# Side-chain replacements in a minibinder against a DUF309 protein

The target is a DUF309 domain-containing protein from Rhodobacterales, and the sequence used may be a single domain of it.

Target sequence: MTQADWFIPAQAYVPGRTARPPEGLFDPIRASAQPGMTPADLAHSDAFRHGLFYLERGFYWEAHEVLEPVWMVLPEGSAERRFVQALIQTANGQLKLRMDRPKAALRLCAIVRELLPEARGVQIMTFGADRVHAMIDSIEVIARCEL

Starting binder, 94 residues: RIFRAILKFLADDDDDDSFAKLLEKFRKFLVVFASSGDDEAAEMVEFLKRRKEEYLKFGGYLNKDEFYMIVSSFDFDFDIDPEDLDKLAKKVKQ

Co-folded model of the target and the binder:
Amino acid sequence: MTQADWFIPAQAYVPGRTARPPEGLFDPIRASAQPGMTPADLAHSDAFRHGLFYLERGFYWEAHEVLEPVWMVLPEGSAERRFVQALIQTANGQLKLRMDRPKAALRLCAIVRELLPEARGVQIMTFGADRVHAMIDSIEVIARCEL
Amino acid sequence: RIFRAILKFLADDDDDDSFAKLLEKFRKFLVVFASSGDDEAAEMVEFLKRRKEEYLKFGGYLNKDEFYMIVSSFDFDFDIDPEDLDKLAKKVKQ
Repeated sequence: MTQADWFIPAQAYVPGRTARPPEGLFDPIRASAQPGMTPADLAHSDAFRHGLFYLERGFYWEAHEVLEPVWMVLPEGSAERRFVQALIQTANGQLKLRMDRPKAALRLCAIVRELLPEARGVQIMTFGADRVHAMIDSIEVIARCEL
Repeated sequence: RIFRAILKFLADDDDDDSFAKLLEKFRKFLVVFASSGDDEAAEMVEFLKRRKEEYLKFGGYLNKDEFYMIVSSFDFDFDIDPEDLDKLAKKVKQ
């Protein structure tokens, strides 16, 4: 992973709190996920790589933005599609905390738990499901304190 | 709970044309809700507009899974009469 390859937005977008990004800003990244790509191909796409980078760096709206085309082209019913959906909804759970919507954050965490594999220590598309569990555990703690 | 009931009711058929009509009706409903100043509804309306344009480039509609993913990603404070929910759900089948 090289820092020179990342597109880093000037500010994390929080609806109602910060300025909305210009239209098309993420289109080049989103376009890296195309129909016909395998899950292995998608794991190396700019869209997936940025989605994970944004999720780890607190660009939650942006993570959703770039991961969605990955999710859309993954095979229906696949473990990978469920996992990318879990990543997206984890990002949205964090975003709802920033928007002062803790009940929505809890709802999203419940959805993520249903999407994640039951087995622990599993990696899907090179990312550990246990890391997602840790993220939603943290969201739930914060959300319950803010109720 | 009302939100989940809508999605569950709508998920039982394979008619993608009916779903596109539901999406448009749901977007119109959200525009009314967004004019009350709710930031979530406004964001969802903008998100659906962009997705409609993008899906038209691929020659398709949002399917039920895609619709569920989008609407579950947003929080809106629904206080809708159950009768209105039934009317909305029946319009999906048209």

The site on the target is mostly helical. It includes a loop carrying Y13, P15 and R20, the acidic residues E65 and E68, nonpolar surface around W71 and M72, and a basic stretch from K96 to R107. The binder faces it mainly with helices 3 and 4.

Every structure and effect described here comes from a computer prediction of the interface, not from measurement. Each variant is compared with the parent sequence, meaning the best design up to that point.

## D38P

Binder D38 lies in a loop and forms a salt bridge with target R101. What happens when it becomes proline?

The replacement is predicted to be damaging, and the parent sequence stays. The variant cannot be placed reliably on the target. Proline removes the charge and restricts the backbone, and either could be responsible.

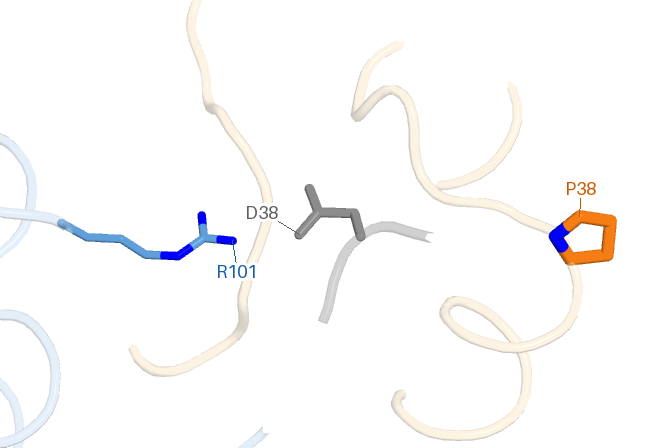
D38P near target R101, with the binders superimposed, the old side chain gray, the new one orange and the target's residues blue. Only one of the repeated predictions is pictured each time, with dashes for its possible hydrogen bonds; the discussion ignores those that don't recur across predictions.

## F58K

Binder F58, in helix 3, has no consistent contact with the target. Does lysine there make a difference?

Predicted affinity rises, and F58K joins the parent sequence. The lysine rests against target M72. Its flexible hydrocarbon stem may supply some packing while its charged tip stays in water.

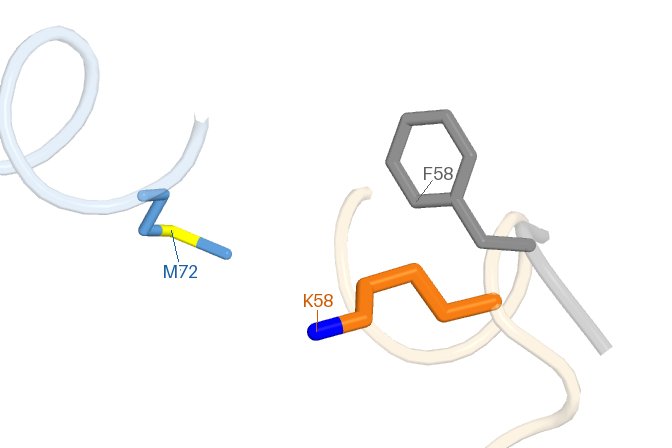
F58K beside target M72, with the binders superimposed.

## E40Q/R51H/N63L

In binder helix 3, E40 pairs with target K96 and lies against M99 and R101, while R51 pairs with target E68 near R30. Binder loop residue N63 grazes target E76. How does replacing all three turn out?

The variant is strongly disfavored by the calculation and is dropped. No dependable binding mode emerges. Losing two salt bridges is a plausible cause, although the replacements cannot be judged separately.

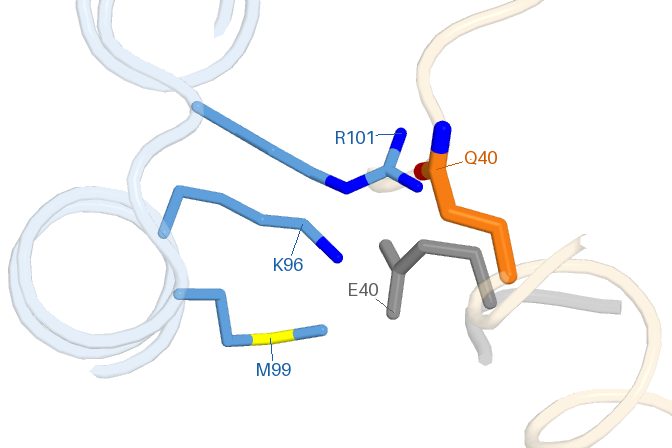
E40Q with target K96, M99 and R101.

## E53K

Binder E53, in helix 3, has no regular partner on the target. What does reversing its charge do?

It is predicted to be tolerated, with essentially no change, and is not carried forward. The lysine forms a salt bridge with target E23, but such a pair may gain little over leaving both charges in water.

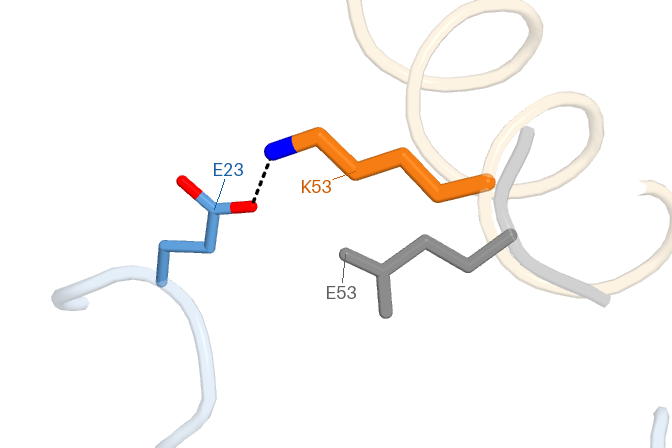
E53K with target E23.

## D65W

Binder D65, in helix 4, pairs with target R81 and sits near the like-charged target E76. How does tryptophan fare here?

This variant is expected to be a much weaker binder and is discarded. Its position on the target is uncertain. The ring cannot reproduce the salt bridge and may be too bulky for the space.

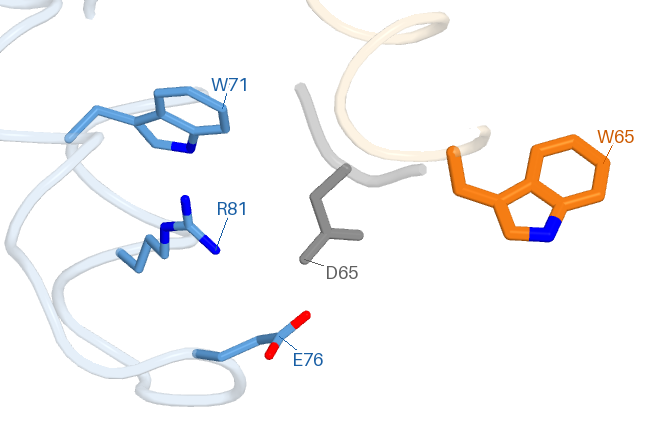
D65W among target W71, E76 and R81.

## E43L/Y68I/F78R

Binder E43, in helix 3, hydrogen-bonds to target Y13 and W61, touches P15 and pairs with R20. Binder Y68, in helix 4, brushes target Q85 and I111, while binder loop residue F78 has no lasting contact. What follows from changing them together?

Predicted affinity falls sharply, so the parent sequence stands. No clear docking arrangement is found. Leucine cannot maintain the polar network of E43, though the other replacements may also contribute.

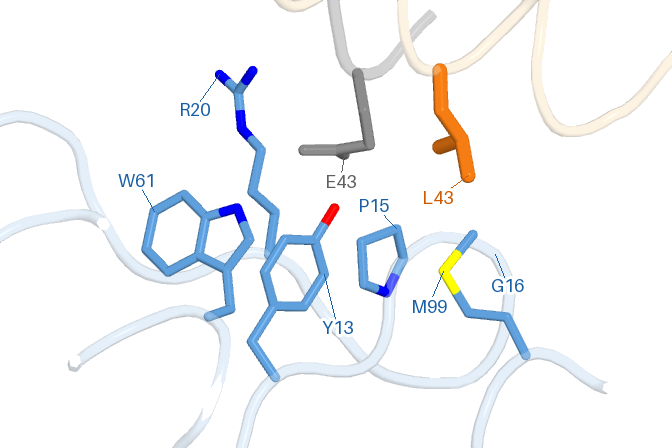
E43L with target Y13, P15, R20 and W61.

## S73G

Binder S73, in helix 4, hydrogen-bonds to target Q89 and N92 and has a backbone hydrogen bond with K96. What if it becomes glycine?

The replacement is predicted to be very damaging and is not kept. The modelled complex is unreliable, perhaps because glycine both removes the bonding hydroxyl and loosens the helix.

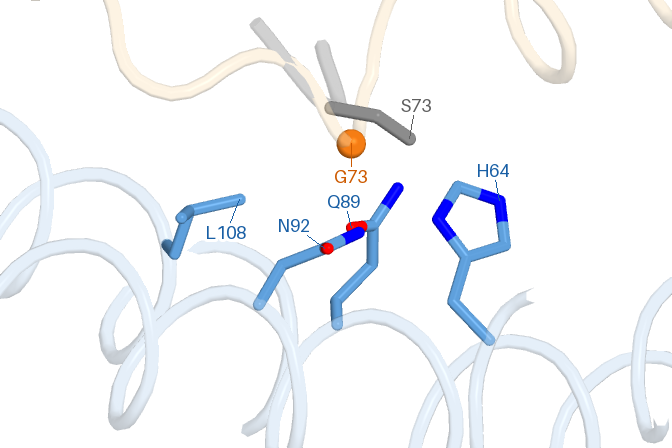
S73G near target H64, Q89, N92 and L108, with the binders overlaid.

## E43R

Binder E43 engages target Y13, P15, R20 and W61. What is the effect of arginine alone at this position?

The calculation strongly disfavors it, and the glutamate stays. New contacts cannot be assigned with confidence. A longer, positive side chain would probably repel target R20 and disrupt the hydrogen bonds, and a need for the acid would also fit the leucine-containing variant.

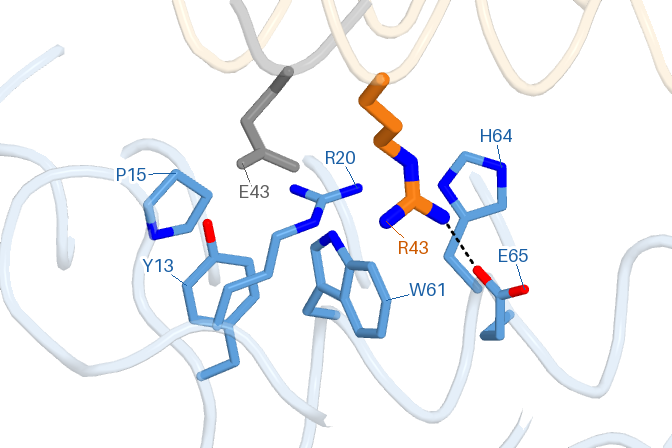
E43R with target Y13, R20, W61 and their neighbors.

## E40A/R50K/D65K

Binder E40, R50 (also in helix 3) and D65 form salt bridges with target K96, E65 and R81, respectively. How does the design respond to an alanine and two lysines?

Predicted affinity drops steeply, and the variant is set aside. It has no well-defined placement. Position 50 stays positive, so the loss of two acids facing basic target residues is a likelier explanation, though none of the replacements is isolated.

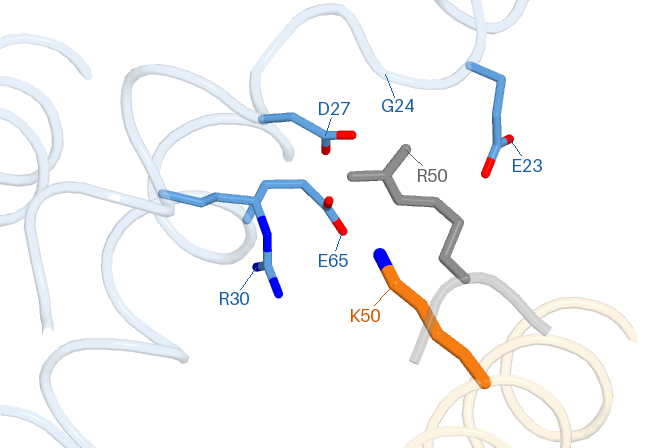
R50K near target E23, R30 and E65, with the binders overlaid.

## E40R

Binder E40 sits against target K96, M99 and R101, pairing with the lysine. What happens with arginine as the only replacement?

A far weaker binder is expected, and the parent sequence is retained. The prediction does not settle on a bound arrangement. This basic patch probably calls for a negative charge, which agrees with the variants containing E40Q and E40A.

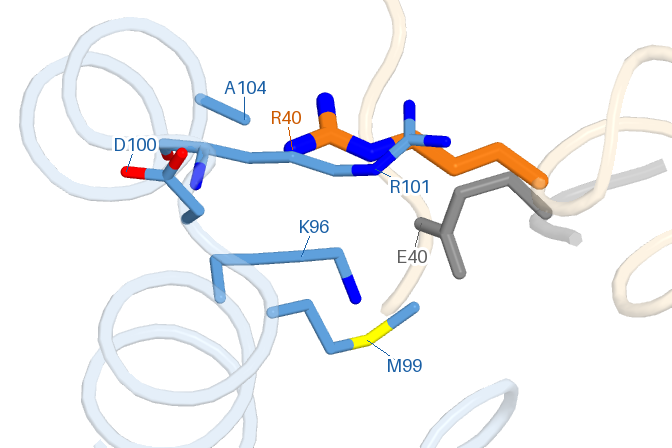
E40R near target K96, M99 and R101, with the binders superimposed.

## R50E/R51N/Y55Q

Along binder helix 3, R50 and R51 pair with target E65 and E68, respectively, and Y55 lightly touches target E68 and M72. What comes of replacing this group?

The combination is predicted to be severely damaging and is rejected. It yields no trustworthy complex. Removing two positive charges and adding a negative one probably mismatches the target's acidic patch, while the tyrosine's share is unknown.

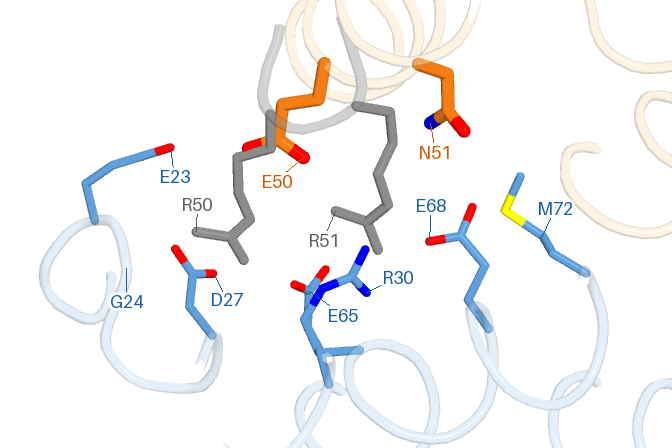
R50E and R51N near target R30, E65 and E68, with the binders overlaid.

## F47D/E54R/D65E

In binder helix 3, F47 lies against target H64 and E68, and E54 pairs with target R30 close to the like-charged E68. Binder D65 pairs with target R81. What do these three replacements do together?

Predicted affinity rises greatly, and all three enter the parent sequence. Binder D47 pairs with target R20 and hydrogen-bonds to W61. Binder R54 bridges target E65 and E68, despite lying against the positive R30. The binder's own E65 rests on target W71, still near E76.

Elsewhere, binder E40 trades its salt bridge with target K96 for bridges with R17 and R101. Better charge matching along helix 3 is a likely reason for the gain, but no single replacement can take the credit.

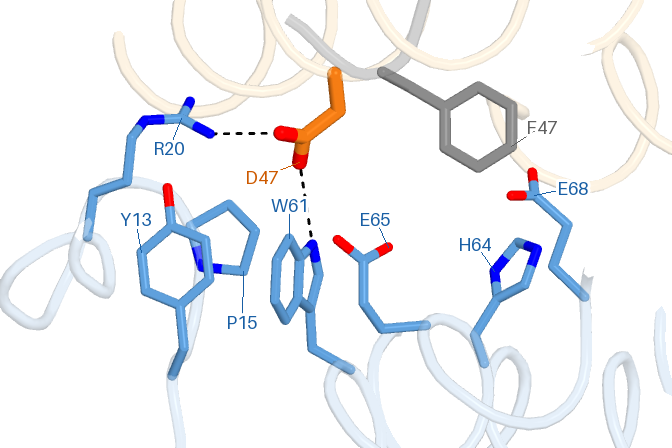
F47D with target R20, W61, H64 and E68.

## S72A

Binder S72, in helix 4, hydrogen-bonds to target Q89. How does alanine compare?

It is heavily disfavored by the calculation, so serine remains. Alanine only skims target Q89, L108 and I111, and binder S73 also loses its bond to Q89. A new hydrogen bond from binder Y55 to target E68 apparently cannot compensate, which suggests that the serines help anchor helix 4 together.

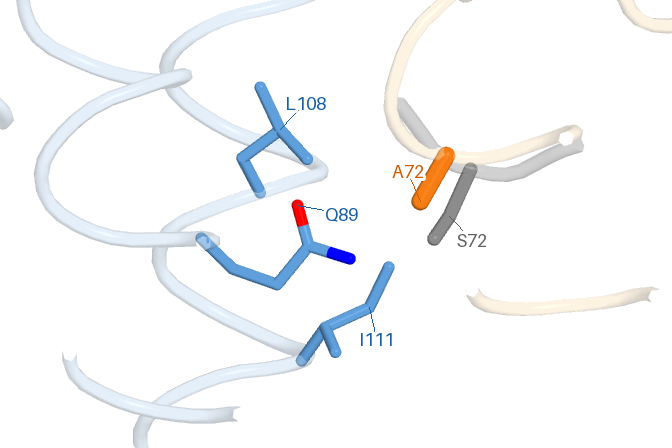
S72A with target Q89, L108 and I111.

## R54K

Binder R54 lies against target R30 and bridges target E65 and E68. What happens when lysine takes its place?

Predicted affinity falls a long way, and arginine is kept. Lysine retains the bridge to target E68 and remains near R30, but loses the second bridge and the packing. Binder E65 also loses its packing against target W71. Arginine's broad guanidinium group probably spans two acids better than a single amine can.

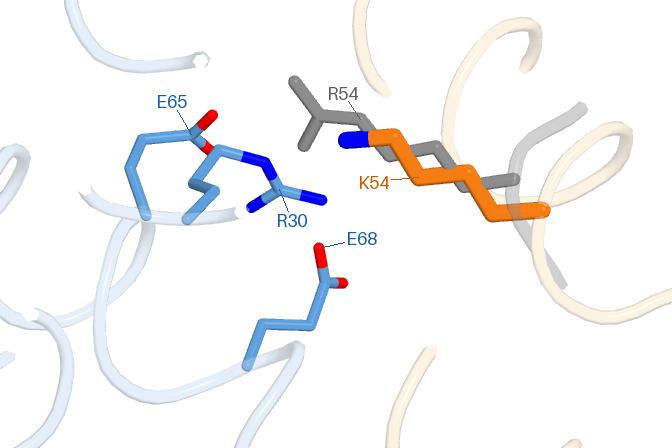
R54K with target R30, E65 and E68.

## M44Q/Y55F/D77E

In binder helix 3, M44 contacts target P15 and M99, and Y55 contacts target E68, W71 and M72. Binder loop residue D77 touches target R101 and K103 and hydrogen-bonds to the backbone of K103 and A104. How does this combination fare?

It is expected to be a weaker binder and is not adopted. Binder Q44 keeps target M99 and bonds to K96, but leaves P15. Binder F55 keeps the same partners, while E77 gains a salt bridge with target R101 and loses the K103 backbone bond. Binder R50 and D75 lose salt bridges with target E23 and R107, respectively. The contacts are too mixed to identify a cause.

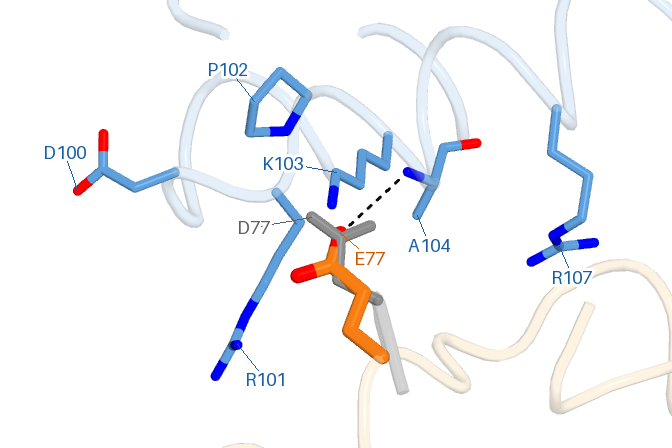
D77E with target R101, K103, A104 and R107.

## M44Q

Binder M44 nestles against target P15 and M99. What does glutamine do there on its own?

It is predicted to be highly damaging, and methionine stays. Glutamine again bonds to target K96 and leaves P15, while binder S73 loses its bonds to target Q89 and N92. A nonpolar side chain probably seats the binder better here. The milder result of M44Q/Y55F/D77E suggests that its other replacements partly offset this one.

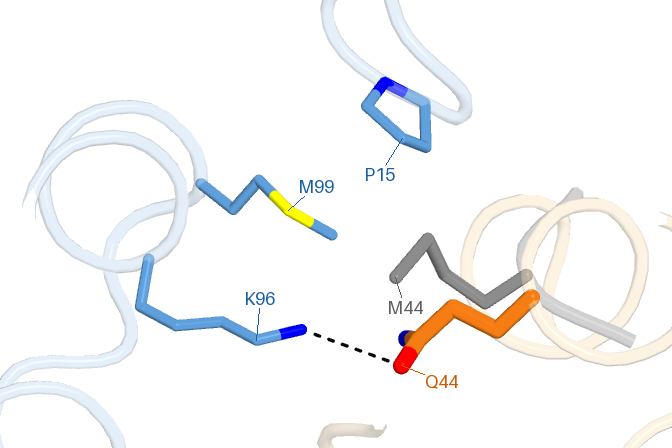
M44Q with target P15, K96 and M99.

## S35E/E66Q/S72A

Binder S35, in helix 2, has no stable target contact. In binder helix 4, E66 leans on target W71 and S72 bonds to target Q89. What results from replacing all three?

The variant is expected to bind far more weakly and is dropped. Its bound position is unresolved. S72A is very unfavorable alone and could account for the result, leaving the other two effects unknown.

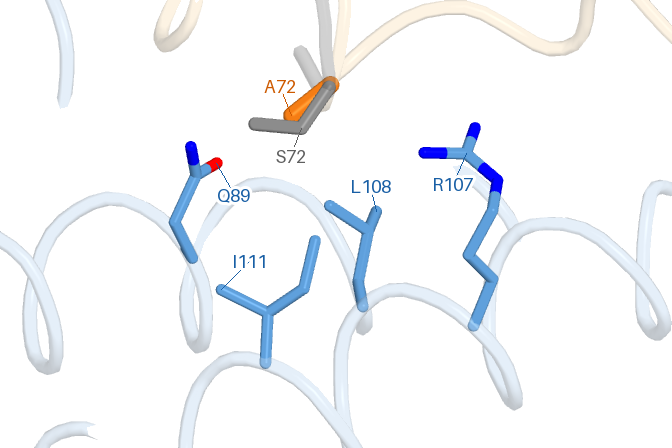
S72A with target Q89, R107, L108 and I111.

## The resulting design

The best design overall carries F47D/E54R/F58K/D65E. The calculation strongly favors it over the start, and its interface is predicted with confidence. Binder K58 no longer shows a consistent contact with target M72, so its role in this design is uncertain.

Final sequence: RIFRAILKFLADDDDDDSFAKLLEKFRKFLVVFASSGDDEAAEMVEDLKRRKERYLKKGGYLNKEEFYMIVSSFDFDFDIDPEDLDKLAKKVKQ

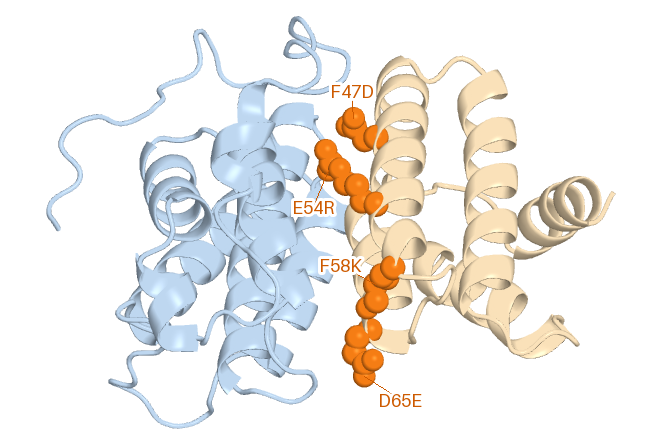
The whole final complex, with the target pale blue, the binder pale orange and side chains that differ from the start as orange spheres.

## What does this target want from a binder?

The predictions favor a helix 3 whose charges complement the target's. Acids at binder positions 40, 43 and 47 face target R17, R20 and R101, with hydrogen bonds to Y13 and W61. Arginines at binder positions 50, 51 and 54 face target E23, E65 and E68. Binder M44 supplies nonpolar contact with target P15 and M99. Single replacements support E40, E43, M44 and R54 most directly, while the evidence for the others comes from combinations.

In helix 4, the predictions favor serines at binder positions 72 and 73, bonding to target Q89 and, for S73, N92. Binder position 65 fares best with an acid. Binder Y55 and M69 cover the surface around target W71, and the binder's loop aspartates 38, 75 and 77 meet the target's basic stretch, although of these only D38 is replaced alone.

The predictions argue against positive charge at binder position 40 or 43, glutamine at 44, lysine at 54, tryptophan at 65, proline at 38 and loss of either serine hydroxyl. An added salt bridge or hydrogen bond does not by itself raise predicted affinity, as E53K and M44Q show.